# Side-chain swaps in a nanobody against a dodecin domain-containing protein

The target was a bacterial dodecin domain-containing protein.

Target sequence: MAVAKTLEIISSSTESIEAAVREGIAKAGETIHDIQEAWVQSTKALVNDNKVVEWRVTLKITFIVK

Starting nanobody, numbered sequentially along the chain: EVQLVESGGGLVQPGGSLRLSCAASGFEFDLSAVSWVRQAPGKGLEWIGRIDLLGRTDYNPSLKSLVTISRDNSKNTLYLQMNSLRAEDTATYYCAKDRAALGPPGAPPEFDYWGQGTTVTVSS

Backbone model:
Amino acid sequence: MAVAKTLEIISSSTESIEAAVREGIAKAGETIHDIQEAWVQSTKALVNDNKVVEWRVTLKITFIVK
Amino acid sequence: EVQLVESGGGLVQPGGSLRLSCAASGFEFDLSAVSWVRQAPGKGLEWIGRIDLLGRTDYNPSLKSLVTISRDNSKNTLYLQMNSLRAEDTATYYCAKDRAALGPPGAPPEFDYWGQGTTVTVSS
Repeated sequence: MAVAKTLEIISSSTESIEAAVREGIAKAGETIHDIQEAWVQSTKALVNDNKVVEWRVTLKITFIVK
Repeated sequence: EVQLVESGGGLVQPGGSLRLSCAASGFEFDLSAVSWVRQAPGKGLEWIGRIDLLGRTDYNPSLKSLVTISRDNSKNTLYLQMNSLRAEDTATYYCAKDRAALGPPGAPPEFDYWGQGTTVTVSS
């Protein structure tokens, strides 16, 4: 019987929300195998001089542990 | 039961060095980010730095030249190496489990669990 576990990840990108999510999952995947899904719990735009300079996401990723 | 137990504190001379240890149990240490935080007498908490599940470290810029954080996942142990200690480094030193296992540099830390602390006194 496989067990599903979750971890919280914070990730960012200067390009887009999609890039932040994709890069966060890729980085977690360097250590964590069998990632099944990621819940995008929150999305933030970091702002400087009234311009968005960074997208930041909080992800809860679900993966399988045997 | 999650536990974080610091050790290695004590009295040290100015200019000296000290290595603190934090023994972790009750959670998947190798899948966690963990931090050191200190509190000088009569002062607030000061975050020292963290090491994430990838082994990357992120330090408080004001302390970066004085400290090195490392981990040994085979022993479930977090370390803090401090060099060139000064009287102002007198404090209680805590280890803490970060809520997020990964994060961008400079992100404010939030913690799930704390240790009891170990006291370091720097005195001539």

All structures, and the effect of every swap, were computed predictions rather than measurements.

## Step 1: Leu102→Pro

The Leu102→Pro variant's predicted engagement with the target faded relative to the starting design, which remained the template, the best design so far. In the binder's CDR3 loop, Leu102 had rested against target Ile9, Lys27 and Ala28 and formed a backbone hydrogen bond with the target strand at Ile10. With proline, the binder could not be placed reliably. Proline lacks an amide hydrogen and restricts the backbone, so it probably disrupted this strand pairing.

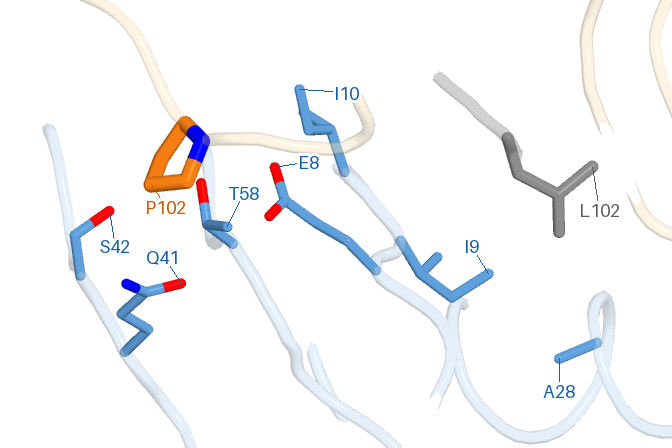
Leu102→Pro laid onto the earlier pose, with the old side chain gray, the new one orange, and target residues including Ile9, Ile10 and Ala28 blue. Throughout, dashed lines are the polar contacts of just the one model drawn; only those that persist from model to model count as bonds in the text.

## Step 2: Ala101→Tyr

Ala101→Tyr appeared to impair predicted binding and was dropped. Ala101, also in CDR3, had contributed a main-chain hydrogen bond to the backbone of target Glu8, whereas the variant had no dependable binding position. A large ring may not have fitted where the two backbones ran so close together.

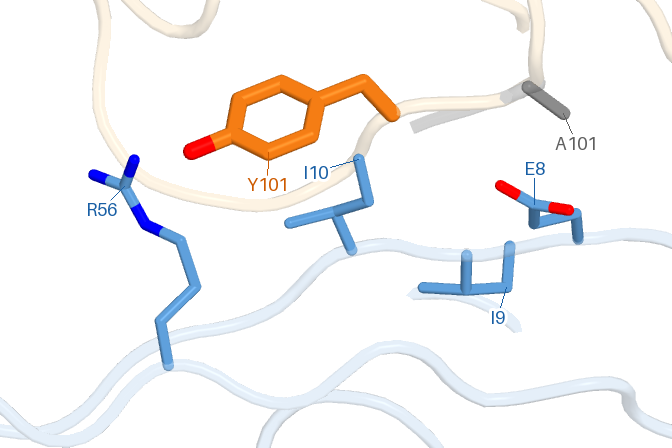
Ala101→Tyr laid onto the earlier pose, with target Glu8, Ile9, Ile10 and Arg56.

## Step 3: Ala101→Ser

The Ala101→Ser variant was predicted to bind about as well as the template, which kept its alanine. Serine preserved the backbone bond to target Glu8 and added no contact. Set beside the tyrosine result, this suggested that small size mattered more here than the presence of a hydroxyl.

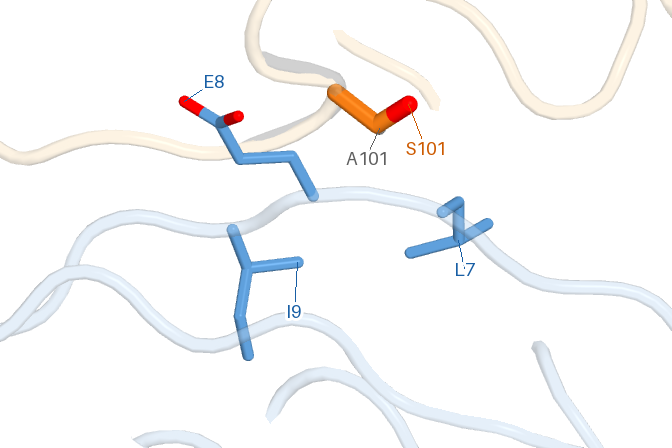
Ala101→Ser beside target Leu7, Glu8 and Ile9.

## Step 4: Leu102→Phe

Leu102→Phe came out level with the template in the prediction and was not adopted. Like leucine, phenylalanine lay against target Ile9, Lys27 and Ala28 and held the backbone bond to Ile10, although binder Leu53 lost its contact with target Ile32. The space between the target's strand and helix seemed to accept either large hydrophobic side chain.

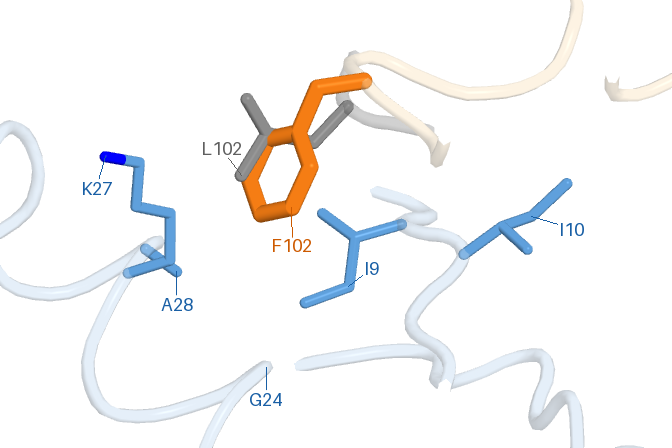
Leu102→Phe among target Ile9, Ile10, Gly24, Lys27 and Ala28.

## Step 5: Ala100→Tyr

Compared with the template, Ala100→Tyr was computed to be better, and it was carried forward. Alanine at this CDR3 position had reached only target Glu8 and Ile10. Tyrosine kept both and added target Ile9 and Thr58, while binder Leu53 stopped packing against target Ile32. The broad, flat ring probably helped by covering more of the target's sheet than a methyl group could.

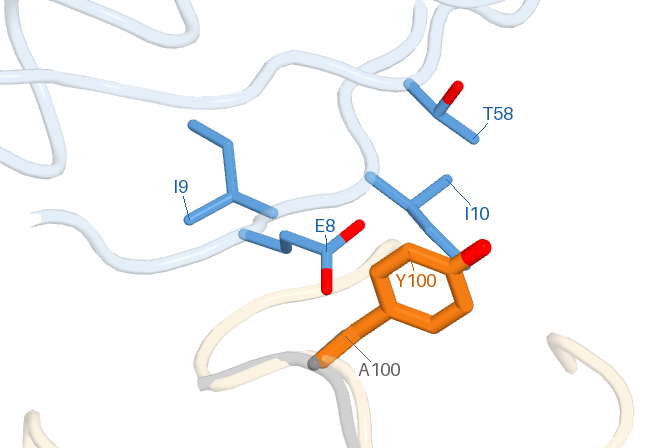
Ala100→Tyr with target Glu8, Ile9, Ile10 and Thr58.

## Step 6: Leu54→Glu

Under Leu54→Glu, the modelled interface became neither stronger nor weaker, and leucine stayed. In CDR2, Leu54 had leaned on Lys27 of the target helix. Glutamate retained that contact and formed a salt bridge with the lysine, but it also brought a negative charge near target Glu30. The attraction and repulsion may have roughly cancelled.

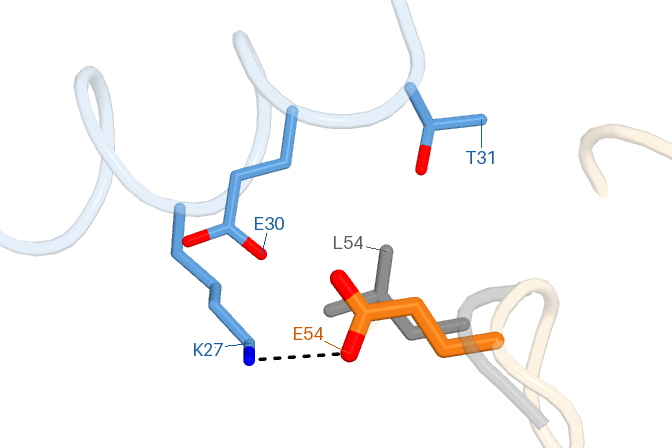
Leu54→Glu near target Lys27, Glu30 and Thr31.

## Step 7: Tyr100→Leu

The Tyr100→Leu variant's predicted engagement fell sharply, so tyrosine was retained. The ring had spanned target Glu8, Ile9, Ile10 and Thr58, and with leucine the binder's placement became uncertain. Hydrophobicity alone was apparently insufficient. Since even alanine had supported a defined complex, leucine's branched shape may have sat poorly on the sheet.

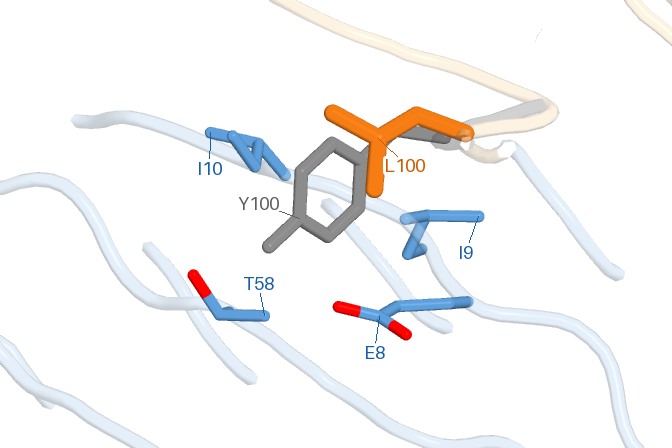
Tyr100→Leu beside target Glu8, Ile9, Ile10 and Thr58.

## Step 8: Ala101→Lys

Ala101→Lys appeared to impair predicted binding severely and was discarded. Alanine had been hydrogen bonded to target Glu8, but the lysine variant yielded no trustworthy complex. Although a positive charge might seem suited to a glutamate, the existing bond joined the backbones and did not imply that the side chains faced each other. As with tyrosine here, crowding was a plausible cause.

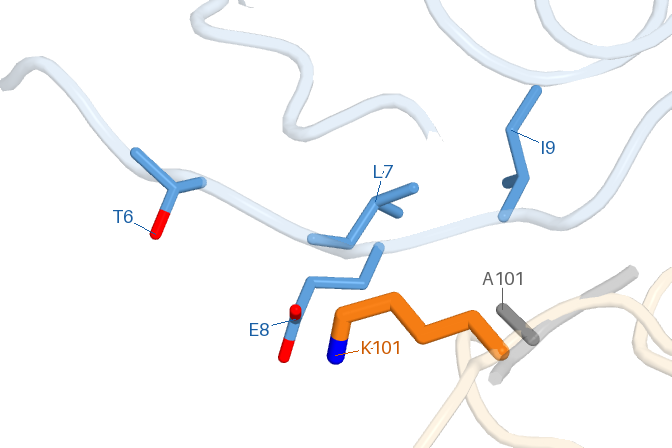
Ala101→Lys laid onto the earlier pose, with target Thr6, Leu7, Glu8 and Ile9.

## Step 9: Leu102→Val

The Leu102→Val variant was predicted to bind far worse, leaving the template unchanged. Leucine had bridged target Ile9 on the strand and Lys27 and Ala28 on the helix, whereas valine left the docking unresolved. Valine is shorter than leucine or phenylalanine and branches next to the backbone, so it may have failed to fill the space that both had occupied.

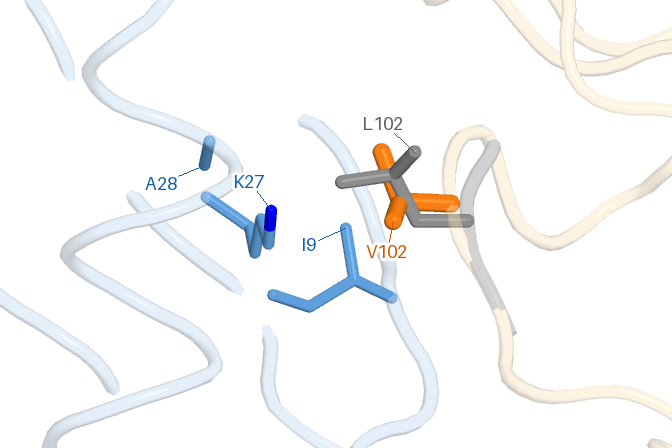
Leu102→Val with target Ile9, Lys27 and Ala28.

## Step 10: Glu28→Arg

Glu28→Arg came out behind the template in the prediction and was not kept. Binder Glu28, in CDR1, had lain against target Lys5 and formed a salt bridge with it. Arginine made no consistent contact with the target. Reversing the charge removed an attractive pair, which probably accounted for the decline.

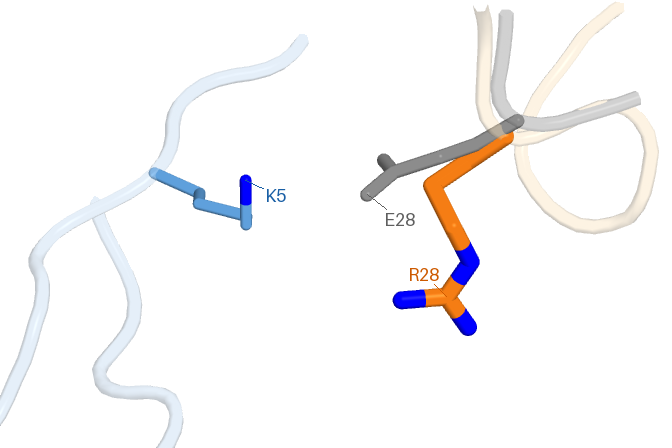
Glu28→Arg with target Lys5.

## Step 11: Ala107→Val

Against the template, Ala107→Val was computed to be about equivalent, and alanine remained. Both residues at this CDR3 position only grazed target Ile10 and target Arg56. A little extra hydrophobic bulk seemed to offer no useful additional reach.

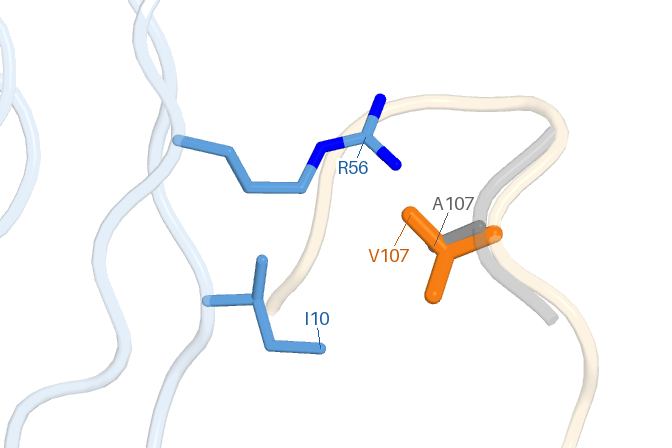
Ala107→Val near target Ile10 and Arg56.

## Step 12: Tyr100→Ala + Leu102→Arg

Under Tyr100→Ala + Leu102→Arg, the modelled interface became much weaker, and neither swap was retained. Tyr100 had covered the target sheet and Leu102 had reached across to the helix; without them, no reliable binding mode emerged. Removing the ring and placing a charge in a largely nonpolar site could both have contributed, but their shares could not be separated.

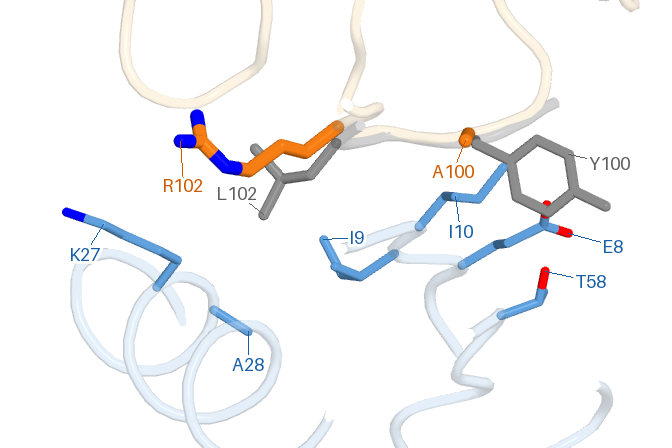
Tyr100→Ala + Leu102→Arg with target Glu8, Ile9, Ile10, Lys27, Ala28 and Thr58.

## Step 13: Phe29→Val

The Phe29→Val variant's predicted engagement intensified, and Val29 joined Tyr100 in the template. Neither phenylalanine nor valine at this CDR1 position made a lasting target contact, so direct interactions did not explain the gain.

Elsewhere, binder Leu53 gained packing against target Ala28 and a backbone hydrogen bond to target Thr31, and binder Arg56 was no longer close to the like charge of target Lys27. In exchange, binder Glu28 lost its packing against target Lys5 while keeping the salt bridge, and binder Leu102 lost target Ala28. The smaller residue may have let the loops settle differently against the helix.

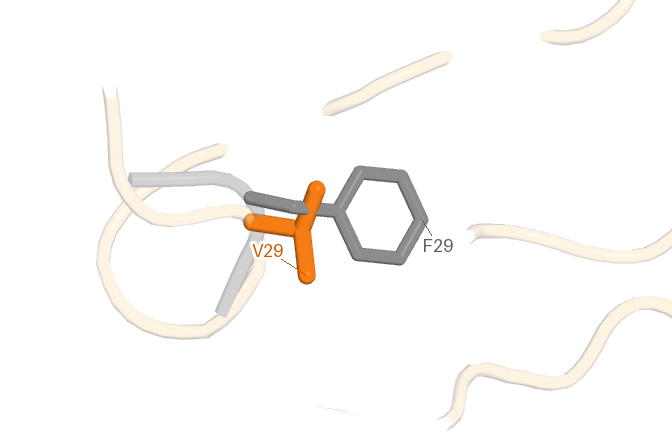
Phe29→Val, with no target residue close enough to be drawn.

## Step 14: Tyr100→Ala + Ala107→Gly

Tyr100→Ala + Ala107→Gly appeared to impair predicted binding greatly, and the template stood. Ala100 still met target Glu8 and Ile10 but gave up Ile9 and Thr58. Gly107 lost alanine's faint contacts with target Ile10 and Arg56, and binder Pro104 came away from target Ser12. Step 5 made the missing ring a likely contributor, although a more flexible glycine-containing loop could also have mattered.

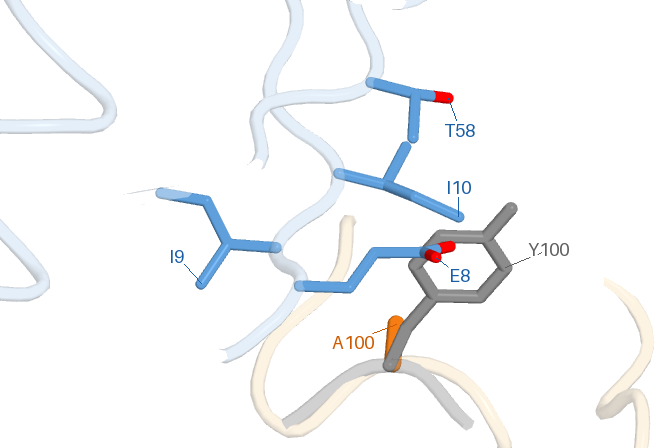
The Tyr100→Ala swap with target Glu8, Ile9, Ile10 and Thr58.

## Step 15: Leu31→Ser

The Leu31→Ser variant was predicted to bind worse and was set aside. In the template, CDR1 residue Leu31 only brushed target Leu7, Ile32 and Phe63, and serine kept just the first two of these light contacts. Binder Leu53 gained packing against target Leu7 but lost its backbone hydrogen bond to target Thr31. Leucine probably suited this nonpolar patch better and may also have helped position CDR2.

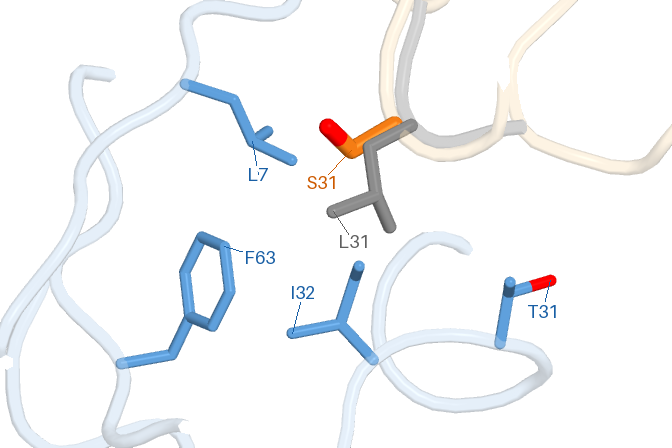
Leu31→Ser near target Leu7, Thr31, Ile32 and Phe63.

## Step 16: Arg99→His + Tyr100→Met

Arg99→His + Tyr100→Met came out far behind the template in the prediction, and both swaps were dropped. In CDR3, Arg99 had packed against target Glu8 and formed a salt bridge with it, next to the area covered by Tyr100. The double variant could not be docked with confidence. Histidine is shorter than arginine and mostly uncharged, and methionine lacks a flat ring, so either change or both could have been responsible.

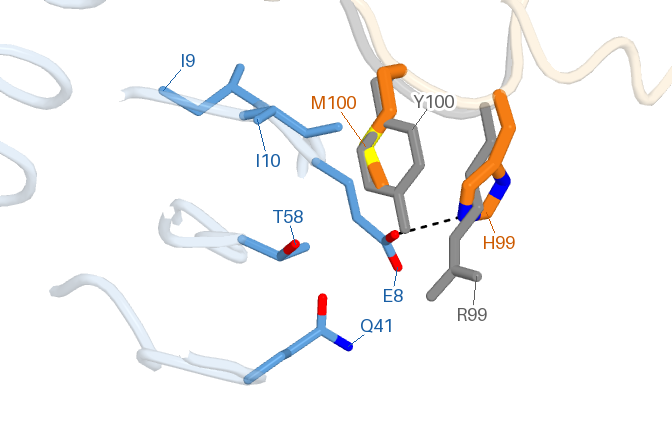
Arg99→His + Tyr100→Met with target Glu8, Ile9, Ile10, Gln41 and Thr58.

## Step 17: Gly103→Leu + Ala107→Gln

Relative to the template, Gly103→Leu + Ala107→Gln was computed to be better, and both CDR3 swaps were adopted. Leu103, like the glycine before it, only skimmed target Ile10. Gln107 turned alanine's marginal contacts into packing against target Ile10 and a hydrogen bond to target Arg56, and binder Pro104 also settled against that arginine. Glutamine's length and polar tip offered a plausible explanation, but Leu103 might have stiffened the loop, and neither swap was tested alone.

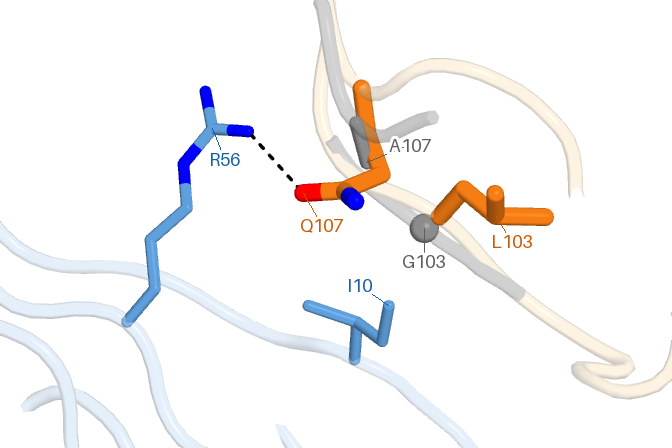
Gly103→Leu + Ala107→Gln with target Ile10 and Arg56.

## The final design

The best design carried Phe29→Val + Ala100→Tyr + Gly103→Leu + Ala107→Gln. It was predicted to be far better than the starting nanobody, although confidence in its modelled interface was only moderate.

Final sequence: EVQLVESGGGLVQPGGSLRLSCAASGFEVDLSAVSWVRQAPGKGLEWIGRIDLLGRTDYNPSLKSLVTISRDNSKNTLYLQMNSLRAEDTATYYCAKDRYALLPPGQPPEFDYWGQGTTVTVSS

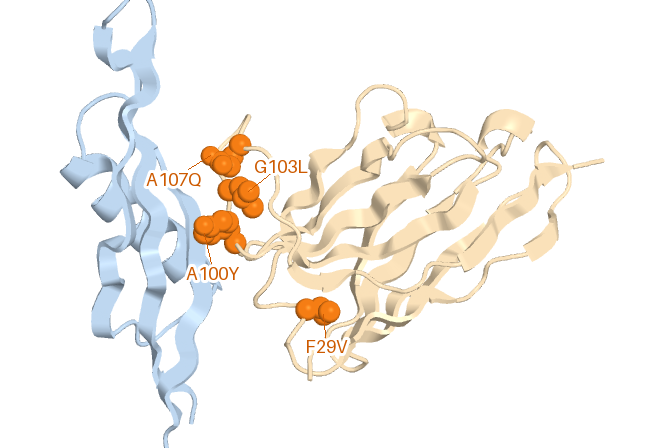
The whole final complex, with the target pale blue, the binder pale orange and the side chains that differ from the start as orange spheres.

## What the predictions favored

The predictions favored a CDR3 paired along the target strand, with binder residues 101 and 102 bonded to the backbones of target Glu8 and Ile10. Tyrosine was the best residue tried at position 100, where it covered the sheet. Position 101 suited a small side chain, alanine or serine, and position 102 a large hydrophobic one, leucine or phenylalanine. Farther along the loop, Leu103 and Gln107 were favored as a pair, with Pro104, Pro105 and Gln107 all engaging target Arg56.

Around this core, the best model kept salt bridges from binder Glu28 to target Lys5 and from binder Arg99 to target Glu8, though Arg99 was never changed alone. Binder Leu53 and Leu54 lay on the target helix, and glutamate at 54 offered no net gain. In CDR1, valine was preferred to phenylalanine at 29 and leucine to serine at 31, despite little or no direct contact in the later models.

The predictions disfavored leucine or a return to alanine at binder position 100, bulky side chains at 101, proline or valine at 102, and a reversal of the negative charge at 28.